Interviewer: An arginine stands out at this site, a long, charged side chain among the glycines and alanines of a repeating helix. It belongs to our target, the DUF4351 domain-containing protein from Planktothrix agardhii.

The target sequence is: MTQGRAEGRAEGRAEGRAEGRAEGIEIGQINLIKRQLKRQLGELNQSIEDSLSQLSSEQLSALAEAIFDFSSVGDLSSWLETNCPS

The starting antibody Fv is: VH: QVQLKESGPGILQPSQTLSLTCSFSGFSLDDDYADVSWIRQPSGKGLEWLAHILSDGDEYYNPSLKSRLKISKDTSNNQVFLKITSVDTADTATYYCVQDAMNYWGQGTSVTVSS VL: DIVLTQSPGSLAVSLGQRATISCRASESLLGKKYILLHWYQQKPGQPPKLLIYRASTRASGIPDRFSGSGSRTDFTLTINPVEADDVATYYCQQFRGSSDTFGAGTKLEIK

Backbone model:
């Protein structure tokens, strides 16, 4: 009797697809910025990665412009402290 | 930095199969949220969604066209494909690939089905 | 399929004034967590560009004179003040249904 369970899973996947697409825009932006930062500055520690994941859309836009001025992870950390105080 | 480039045949005849390729740079199809859609637009008309392939490989299709569509990907070459079988003049359009998470669009490729 | 009805089909607005574009959905676009509607701008010869996602959140790089509202079936894109660079066609898109659909578009012109 797996027919009803298979149909329920299919409906759950369709619902999750729509919600995941709505969520994914900001996640995609964060992931691309993290890739660029890693290419430019090297590995980022978990604390910095977590801070990047908390940024709003407007903060992400500002970071995307500021990234061109960064020479070190210290520059990124300073930017985050200035623009994203807790 | 993220770039998408569509390529296709330009012109083909009715009943042929349209094959489209989307090539990515600056982004990997291995990434989480690496979902891709194909959308088309006839000249001077609106947008029509065709298909969507998720990062985990799940495929979704426009139900009015589903019997003629096949989306697939080659993650190692960072490419996504769309095939449309049995084309006719109604399939004449600009075809776009779209990286869904960032909502980046390619410039589009023009396809004309001439009788 | 969920039908999106945009109105008006076209409008002409003076520079510096407000433009209001409507999108009505045949079913609620309110999901579990998110409103499942986007707005796009398309200029001639270019692909569409995301303006507003999830009905009301501006995409990266979009100026704050663009705003969106709505929560179920009735959605509005507002441009205030209108500038010359805003001449384009605007589309709403839903992704709640089993397939995506787009509105027919609204063409904005400067009068």
């Amino acid at each position: 009797m797996t027919q009803g369970r298979a149909e329920g899973r299919a409906e759950g996947r369709a619902e999750g697809r729509a919600e995941g697409r709505a969520e994914g825009i900001e996640i995609g932006q964060i992931n691309l910025i993290k890739r660029q930062l890693k290419r430019q500055l090297g590995e980022l520690n978990q604390s910095i990665e977590d801070s990047l994941s908390q940024l709003s859309s407007e903060q992400l836009s500002a970071l995307a412009e500021a990234i061109f001025d960064f020479s070190s992870v210290g520059d990124l950390s300073s930017w985050l402290e200035t623009n994203c105080p807790s | 930095q993220v770039q998408l480039k569509e390529s296709g045949p330009g012109i083909l005849q009715p009943s042929q199969t349209l094959s489209l390729t989307c090539s990515f740079s600056g982004f990997s199809l291995d990434d989480d949220y690496a979902d891709v859609s194909w959308i088309r637009q006839p000249s001077g008309k609106g947008l029509e969604w065709l298909a969507h392939i998720l990062s985990d490989g799940d495929e979704y299709y426009n139900p009015s066209l589903k019997s003629r569509l096949k989306i697939s990907k080659d993650t190692s070459n960072n490419q996504v494909f769309l095939k449309i079988t049995s084309v006719d003049t109604a399939d004449t359009a600009t075809y776009y690939c779209v990286q869904d998470a960032m909502n980046y669009w390619g410039q589009g490729t023009s396809v004309t089905v001439s009788s | 399929d969920i039908v999106l009805t945009q109105s008006p089909g076209s409008l002409a607005v003076s520079l510096g004034q407000r433009a209001t574009i409507s999108c009505r959905a045949s079913e609620s676009l309110l999901g579990k967590k998110y409103i499942l509607l986007h707005w796009y701008q398309q200029k001639p010869g270019q692909p569409p560009k995301l303006l507003i996602y999830r009905a009301s959140t501006r995409a990266s790089g979009i100026p704050d004179r663009f705003s969106g509202s709505g929560s179920r079936t009735d959605f509005t894109l507002t441009i205030n003040p209108v500038e010359a660079d805003d001449v384009a066609t605007y589309y709403c898109q839903q992704f709640r249904g089993s397939s995506d659909t787009f509105g027919a578009g609204t063409k904005l012109e400067i009068k």

How should we read the candidates?

Designer: Every structure and outcome here comes from computation, and none from measurement. The prefixes H: and L: mark the antibody's heavy and light chains, while target residues, such as that arginine, R21, have no prefix. Numbering is sequential along each chain. Each candidate is built on the current lead and compared with it.

Interviewer: We begin with Y to R at position L:53, in the framework. What happens?

Designer: The predicted effect is negative. An aromatic ring gives way to a flexible, positive side chain, but neither this candidate nor the starting antibody can be placed reliably on the target, so contacts offer no explanation. L:Y53 stays.

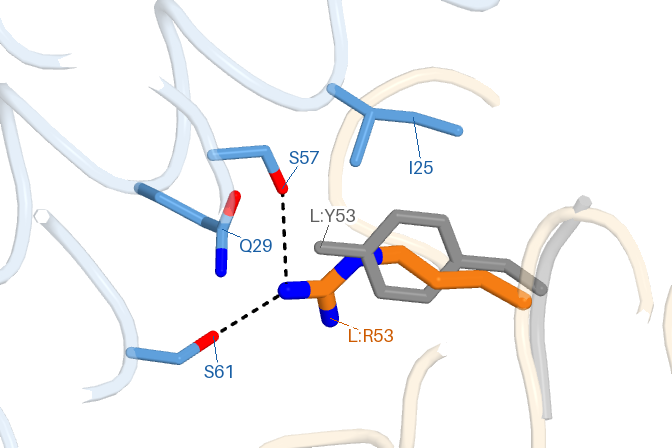
Y to R at position L:53, with the old side chain gray, the new one orange, and target residues I25, Q29, S57 and S61 blue. The close-ups each come from a single predicted structure, whose polar contacts are dashed; the description keeps to bonds found in a majority of the models.

Interviewer: What about A to E at position H:101, in CDR-H3?

Designer: It is expected to enhance affinity, and this candidate becomes the current lead. A defined binding arrangement now appears, in which H:E101 rests against R21 and G24 and its backbone hydrogen-bonds to that of I25. Alanine has the same backbone, so the benefit plausibly comes from a longer, acidic side chain suiting an arginine-rich stretch.

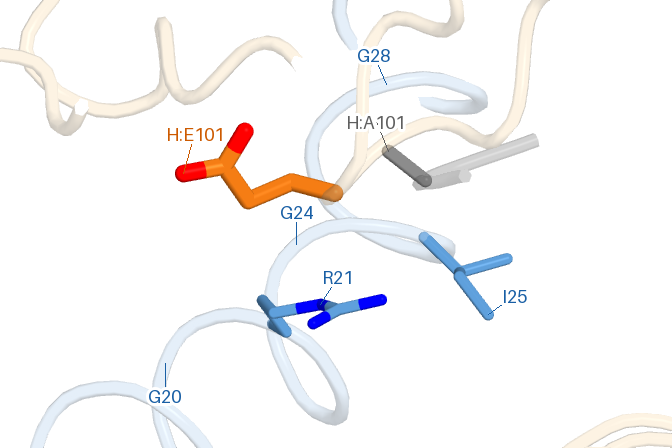
A to E at position H:101, with target residues R21, G24 and I25.

Interviewer: How about K to H at position L:33 and Y to G at position L:34, in CDR-L1, with D to E at position L:100, in CDR-L3?

Designer: That combination is inferior by the score. In the current lead, the backbones of L:K33 and L:Y34 hydrogen-bond to E19, the tyrosine lies against E19, A22 and E23, and L:D100 forms a salt bridge with R21. The candidate has no dependable placement. Losing the ring or lengthening the acid could matter, but their effects cannot be separated.

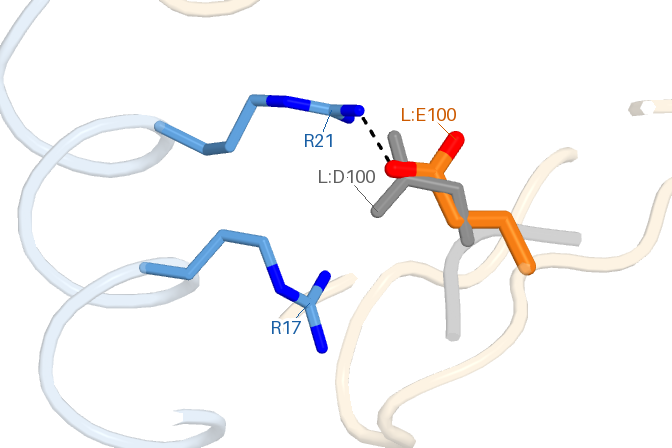
D to E at position L:100, with target residues R17 and R21.

Interviewer: And Y to F at position H:60, in CDR-H2?

Designer: The predicted effect is neutral. H:Y60 only grazes R13, and phenylalanine similarly brushes A14 and R17, while H:H52 gains a hydrogen bond to R21. The hydroxyl seems to contribute little at this edge, and the current lead stands.

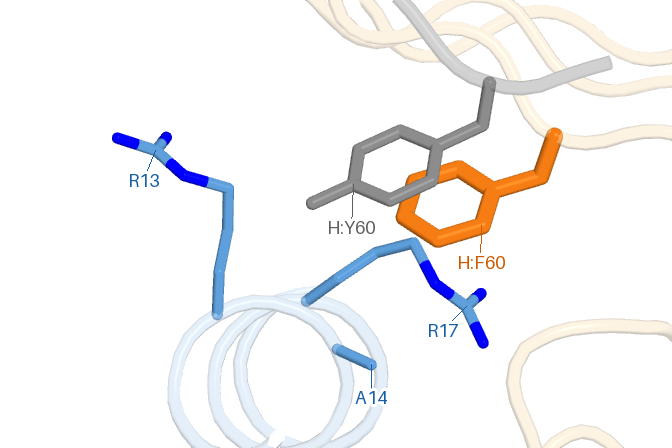
Y to F at position H:60, with target residues R13, A14 and R17.

Interviewer: What does Y to P at position L:34 do?

Designer: It is expected to reduce affinity greatly and is not kept. The tyrosine covers E19, A22 and E23 and makes a backbone hydrogen bond to E19, whereas with proline no credible complex emerges. Proline lacks both the aromatic surface and a backbone amide hydrogen, and it may also distort CDR-L1.

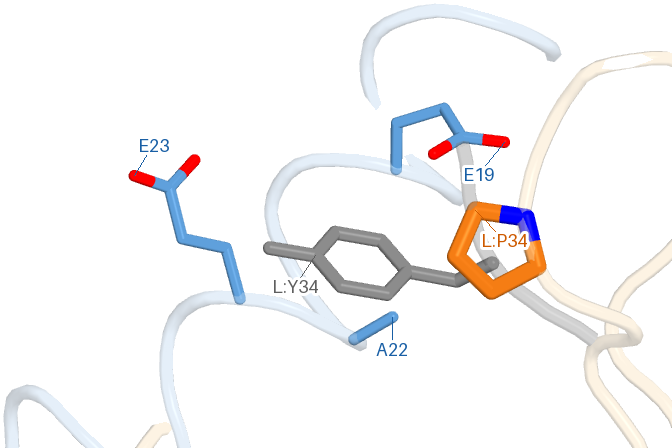
Y to P at position L:34, overlaid on the earlier complex with target residues E19, A22 and E23.

Interviewer: How does D to E at position H:58, in CDR-H2, fare?

Designer: It is about level by the score. Either acid forms a salt bridge with R13, whose flexibility probably accommodates the extra length. New contacts of H:Y60 with R17 and H:M102 with L32 bring no clear advantage, so H:D58 remains.

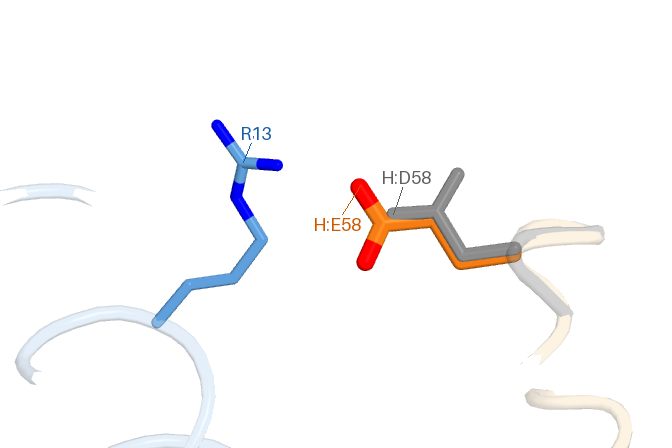
D to E at position H:58, with target residue R13.

Interviewer: What comes of M to F at position H:102, in CDR-H3?

Designer: The predicted effect is positive. Methionine contacts G28, while phenylalanine covers both I27 and G28. Glycine leaves the helix surface exposed, which may suit a flat ring. Elsewhere, H:D56 gains a salt bridge with R13, H:N103 meets I25, and H:Y104 hydrogen-bonds to the G28 backbone, although H:E101 loses its packing against G24 and L:Y34 against E19. H:F102 joins H:E101 in the current lead.

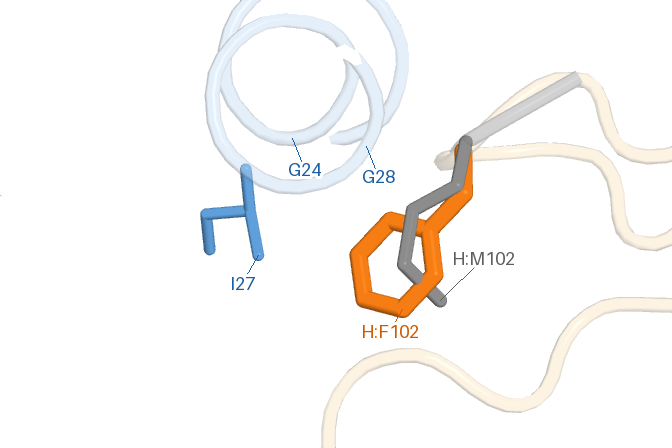
M to F at position H:102, with target residues G24, I27 and G28.

Interviewer: And F to L at position L:95, in CDR-L3?

Designer: This candidate is far inferior by the score. L:F95 sits against A18, R21 and A22, and with leucine the antibody's placement becomes uncertain. Leucine is also hydrophobic, so the ring's breadth and shape seem to matter over these small alanines.

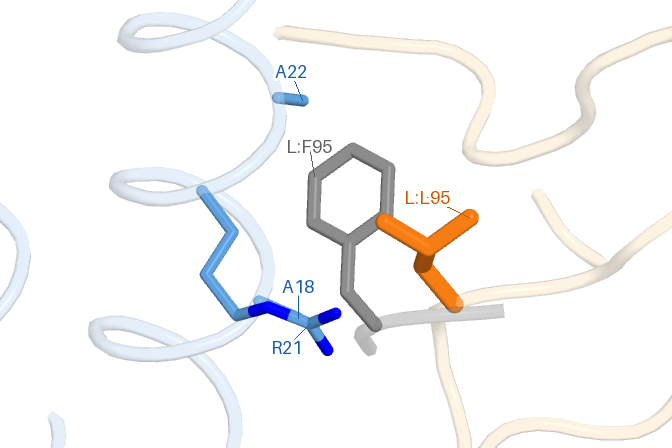
F to L at position L:95, with target residues A18, R21 and A22.

Interviewer: Next door, what about R to Y at position L:96?

Designer: The substitution is expected to reduce affinity, so arginine stays. Both side chains merely skim A14 and A18, which leaves the result unexplained by contacts.

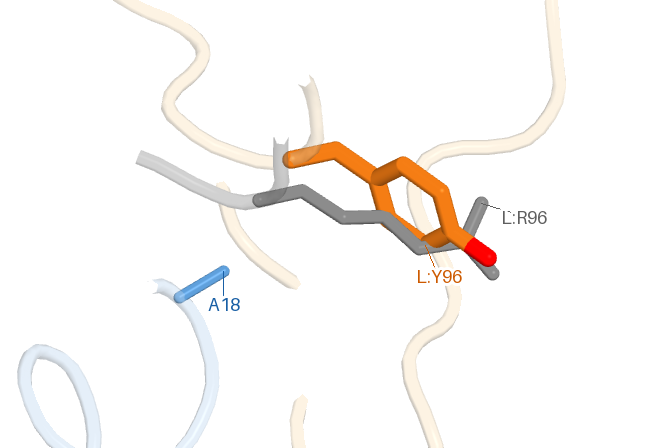
R to Y at position L:96, with target residue A18.

Interviewer: What happens with Y to D at position L:53?

Designer: The predicted effect is strongly negative. In the current lead, this framework tyrosine lies against I25, E26 and Q29 and hydrogen-bonds to E26. Aspartate yields no reliable complex, perhaps partly because E26 repels it. Since arginine also fares poorly here, loss of the tyrosine's ring and hydroxyl is the likelier shared cause.

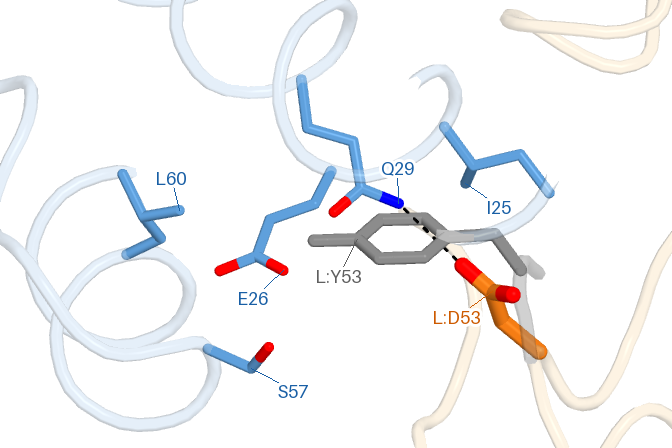
Y to D at position L:53, with target residues I25, E26 and Q29.

Interviewer: How about F to I at position H:102?

Designer: It is inferior by the score. Isoleucine touches G28 and L32 instead of I27 and G28, and the antibody shifts. The H:G26 backbone gains a hydrogen bond to R35, H:H52 meets R21 and H:Y60 meets R17, but H:D56 loses its salt bridge with R13, and H:D100 and H:E101 no longer rest against R21. A branched side chain may fit this surface less well than the ring, which is retained.

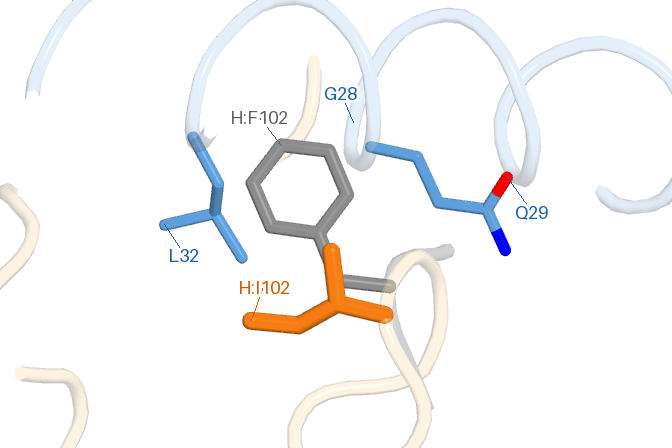
F to I at position H:102, with target residues G28, Q29 and L32.

Interviewer: Suppose we combine E to A at position H:101, F to M at position H:102 and N to D at position H:103?

Designer: Together they are expected to reduce affinity sharply. In the current lead, H:E101 contacts R21 and bonds backbone to backbone with I25, H:F102 covers I27 and G28, and H:N103 touches I25. The candidate finds no convincing position on the target. Undoing both adopted substitutions probably contributes, and the new aspartate cannot be judged separately.

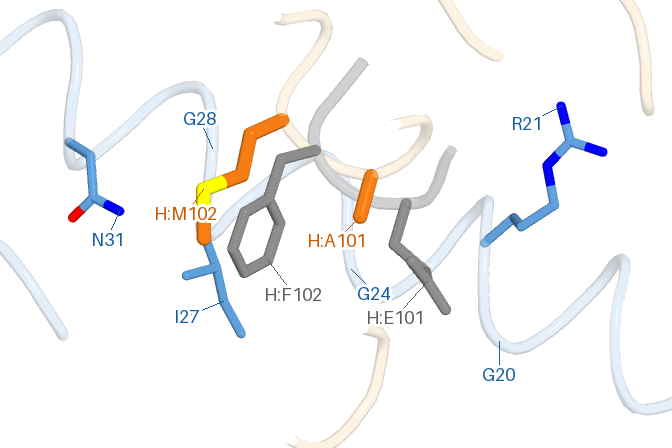
E to A at position H:101 and F to M at position H:102, overlaid on the earlier complex with target residues R21, G24, I27 and G28.

Interviewer: And E to R at position H:101?

Designer: Here the predicted effect is negative. Arginine keeps the R21 contact and the backbone bond with I25, and adds G20, but it brings a positive charge close to R17. Salt bridges form from H:D56 to R17 and H:D100 to R21, while H:Y33 loses G24 and H:Y104 loses G28. Repulsion and lost packing may outweigh the gains, and glutamate stays.

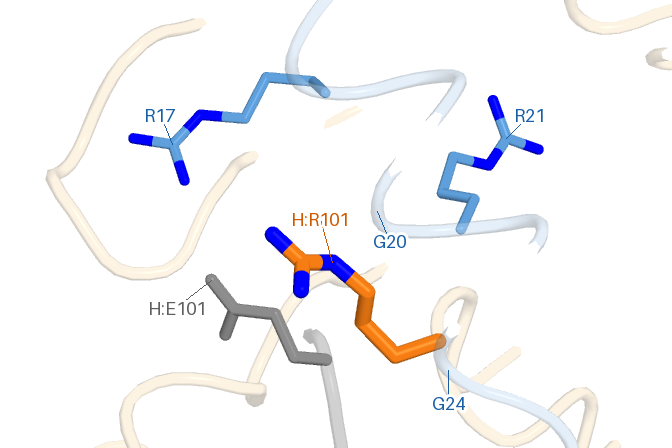
E to R at position H:101, with target residues R17, G20, R21 and G24.

Interviewer: What does F to V at position L:95 do?

Designer: By the score it is greatly inferior. Phenylalanine spans A18, R21 and A22, whereas valine, like leucine, leaves the complex poorly defined. Both results suggest that smaller aliphatic side chains cannot fill the ring's place.

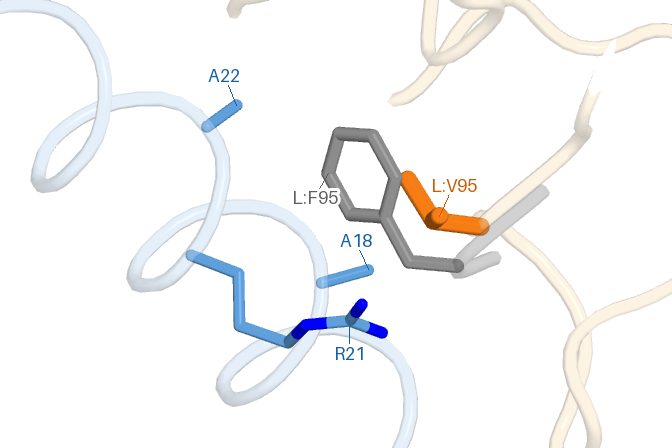
F to V at position L:95, with target residues A18, R21 and A22.

Interviewer: How does K to R at position L:33 fare?

Designer: Predicted affinity is essentially unchanged, and lysine remains. Arginine preserves the backbone hydrogen bond to E19 and adds a salt bridge with E23. Such a pairing may do little more than repay the cost of taking both charges away from water.

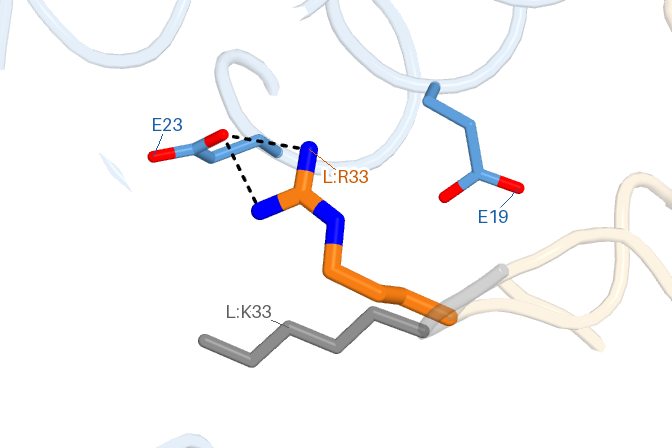
K to R at position L:33, with target residues E19 and E23.

Interviewer: What about R to L at position L:96?

Designer: The predicted effect is large and negative. L:R96 makes only glancing contact with A14 and A18, yet with leucine there is no trustworthy placement. As with tyrosine, target contacts do not account for it. The arginine might support the antibody's own loop structure.

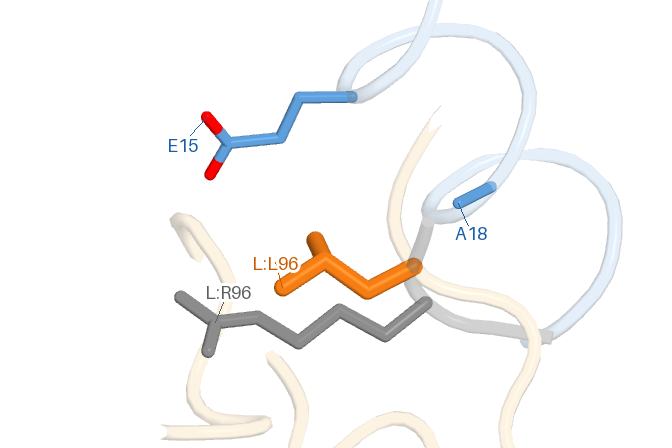
R to L at position L:96, with target residues E15 and A18.

Interviewer: In CDR-L2, what comes of R to H at position L:54, T to S at position L:57 and S to F at position L:60?

Designer: The combination is expected to enhance affinity greatly and becomes the current lead. L:H54 keeps the arginine's contact with A22 and hydrogen bond to its backbone, but gives up I25 and E26, including the E26 salt bridge. L:S57 hydrogen-bonds to the target's S57, where threonine only brushes S57 and S61. L:F60 retains the serine's backbone bond to Q29 and contact with I33, and also reaches L32, Q36 and A64.

Covering that largely hydrophobic patch is a plausible explanation, though no substitution is tested alone. The heavy chain adjusts too, with H:H52 meeting R21, H:Y60 meeting R17 and H:E101 regaining G24, while losses include the salt bridge from H:D56 to R13.

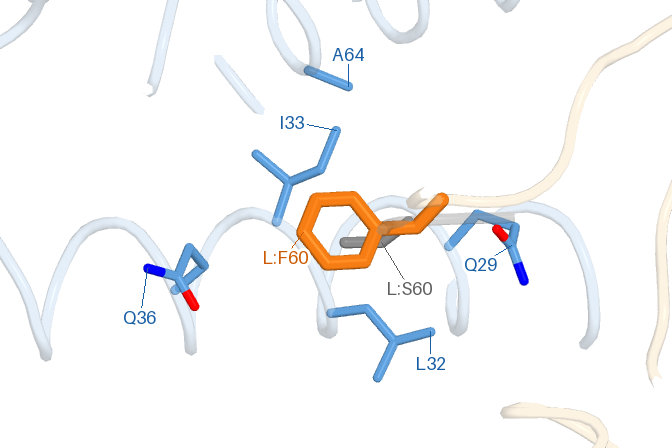
S to F at position L:60, with target residues Q29, L32, I33, Q36 and A64.

Interviewer: Across the heavy-chain loops, what comes of G to Y at position H:26, Y to G at position H:60 and E to D at position H:101?

Designer: That candidate is inferior by the score. The H:G26 backbone bond to R35 and the H:Y60 contact with R17 disappear, and neither replacement engages the target consistently. H:D101 keeps G24 and adds a backbone bond with I25. Although H:D100 gains a salt bridge with R21, H:H52 loses R21 and H:F102 loses L32 and R35. These losses may explain the result, but no single substitution can be blamed.

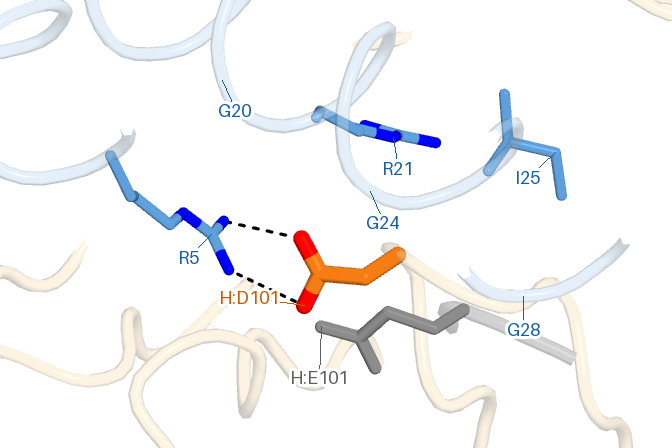
E to D at position H:101, with target residues R21, G24 and I25.

Interviewer: Which design comes out best overall?

Designer: The one carrying H:E101, H:F102, L:H54, L:S57 and L:F60. It is far superior to the start by the score, and its interface is predicted with moderate confidence.

Its sequence is: VH: QVQLKESGPGILQPSQTLSLTCSFSGFSLDDDYADVSWIRQPSGKGLEWLAHILSDGDEYYNPSLKSRLKISKDTSNNQVFLKITSVDTADTATYYCVQDEFNYWGQGTSVTVSS VL: DIVLTQSPGSLAVSLGQRATISCRASESLLGKKYILLHWYQQKPGQPPKLLIYHASSRAFGIPDRFSGSGSRTDFTLTINPVEADDVATYYCQQFRGSSDTFGAGTKLEIK

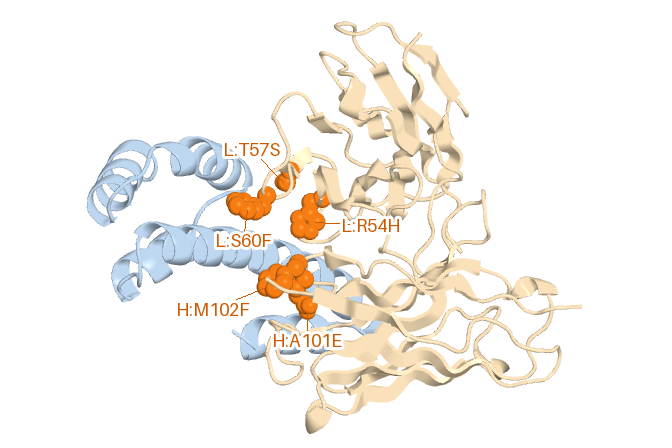
The whole final complex, with the target pale blue, the antibody pale orange, and side chains that differ from the start as orange spheres.

Interviewer: So what does this target want from a binder?

Designer: The predictions favor aromatic side chains along its helical surface: L:F95 over R21 and A22, L:Y34 over A22, E23 and E26, L:Y53 against I25 and Q29, and H:F102 over G28, reaching N31, L32 and R35 in the final design. They also favor L:F60 on the patch around L32, I33 and A64, in company with L:H54 and L:S57.

Near the target's arginines they prefer glutamate at H:101 to alanine or arginine. Modelled salt bridges from L:D100 to R21 and L:R58 to E65, along with CDR-L1 backbone bonds to E19, supply polar contacts, though an extra salt bridge at L:33 brings no predicted gain.

The predictions argue against aliphatic replacements at L:95 or H:102, either charge at L:53, and proline at L:34. They also favor keeping L:R96, so a residue with little target contact is not necessarily free to change.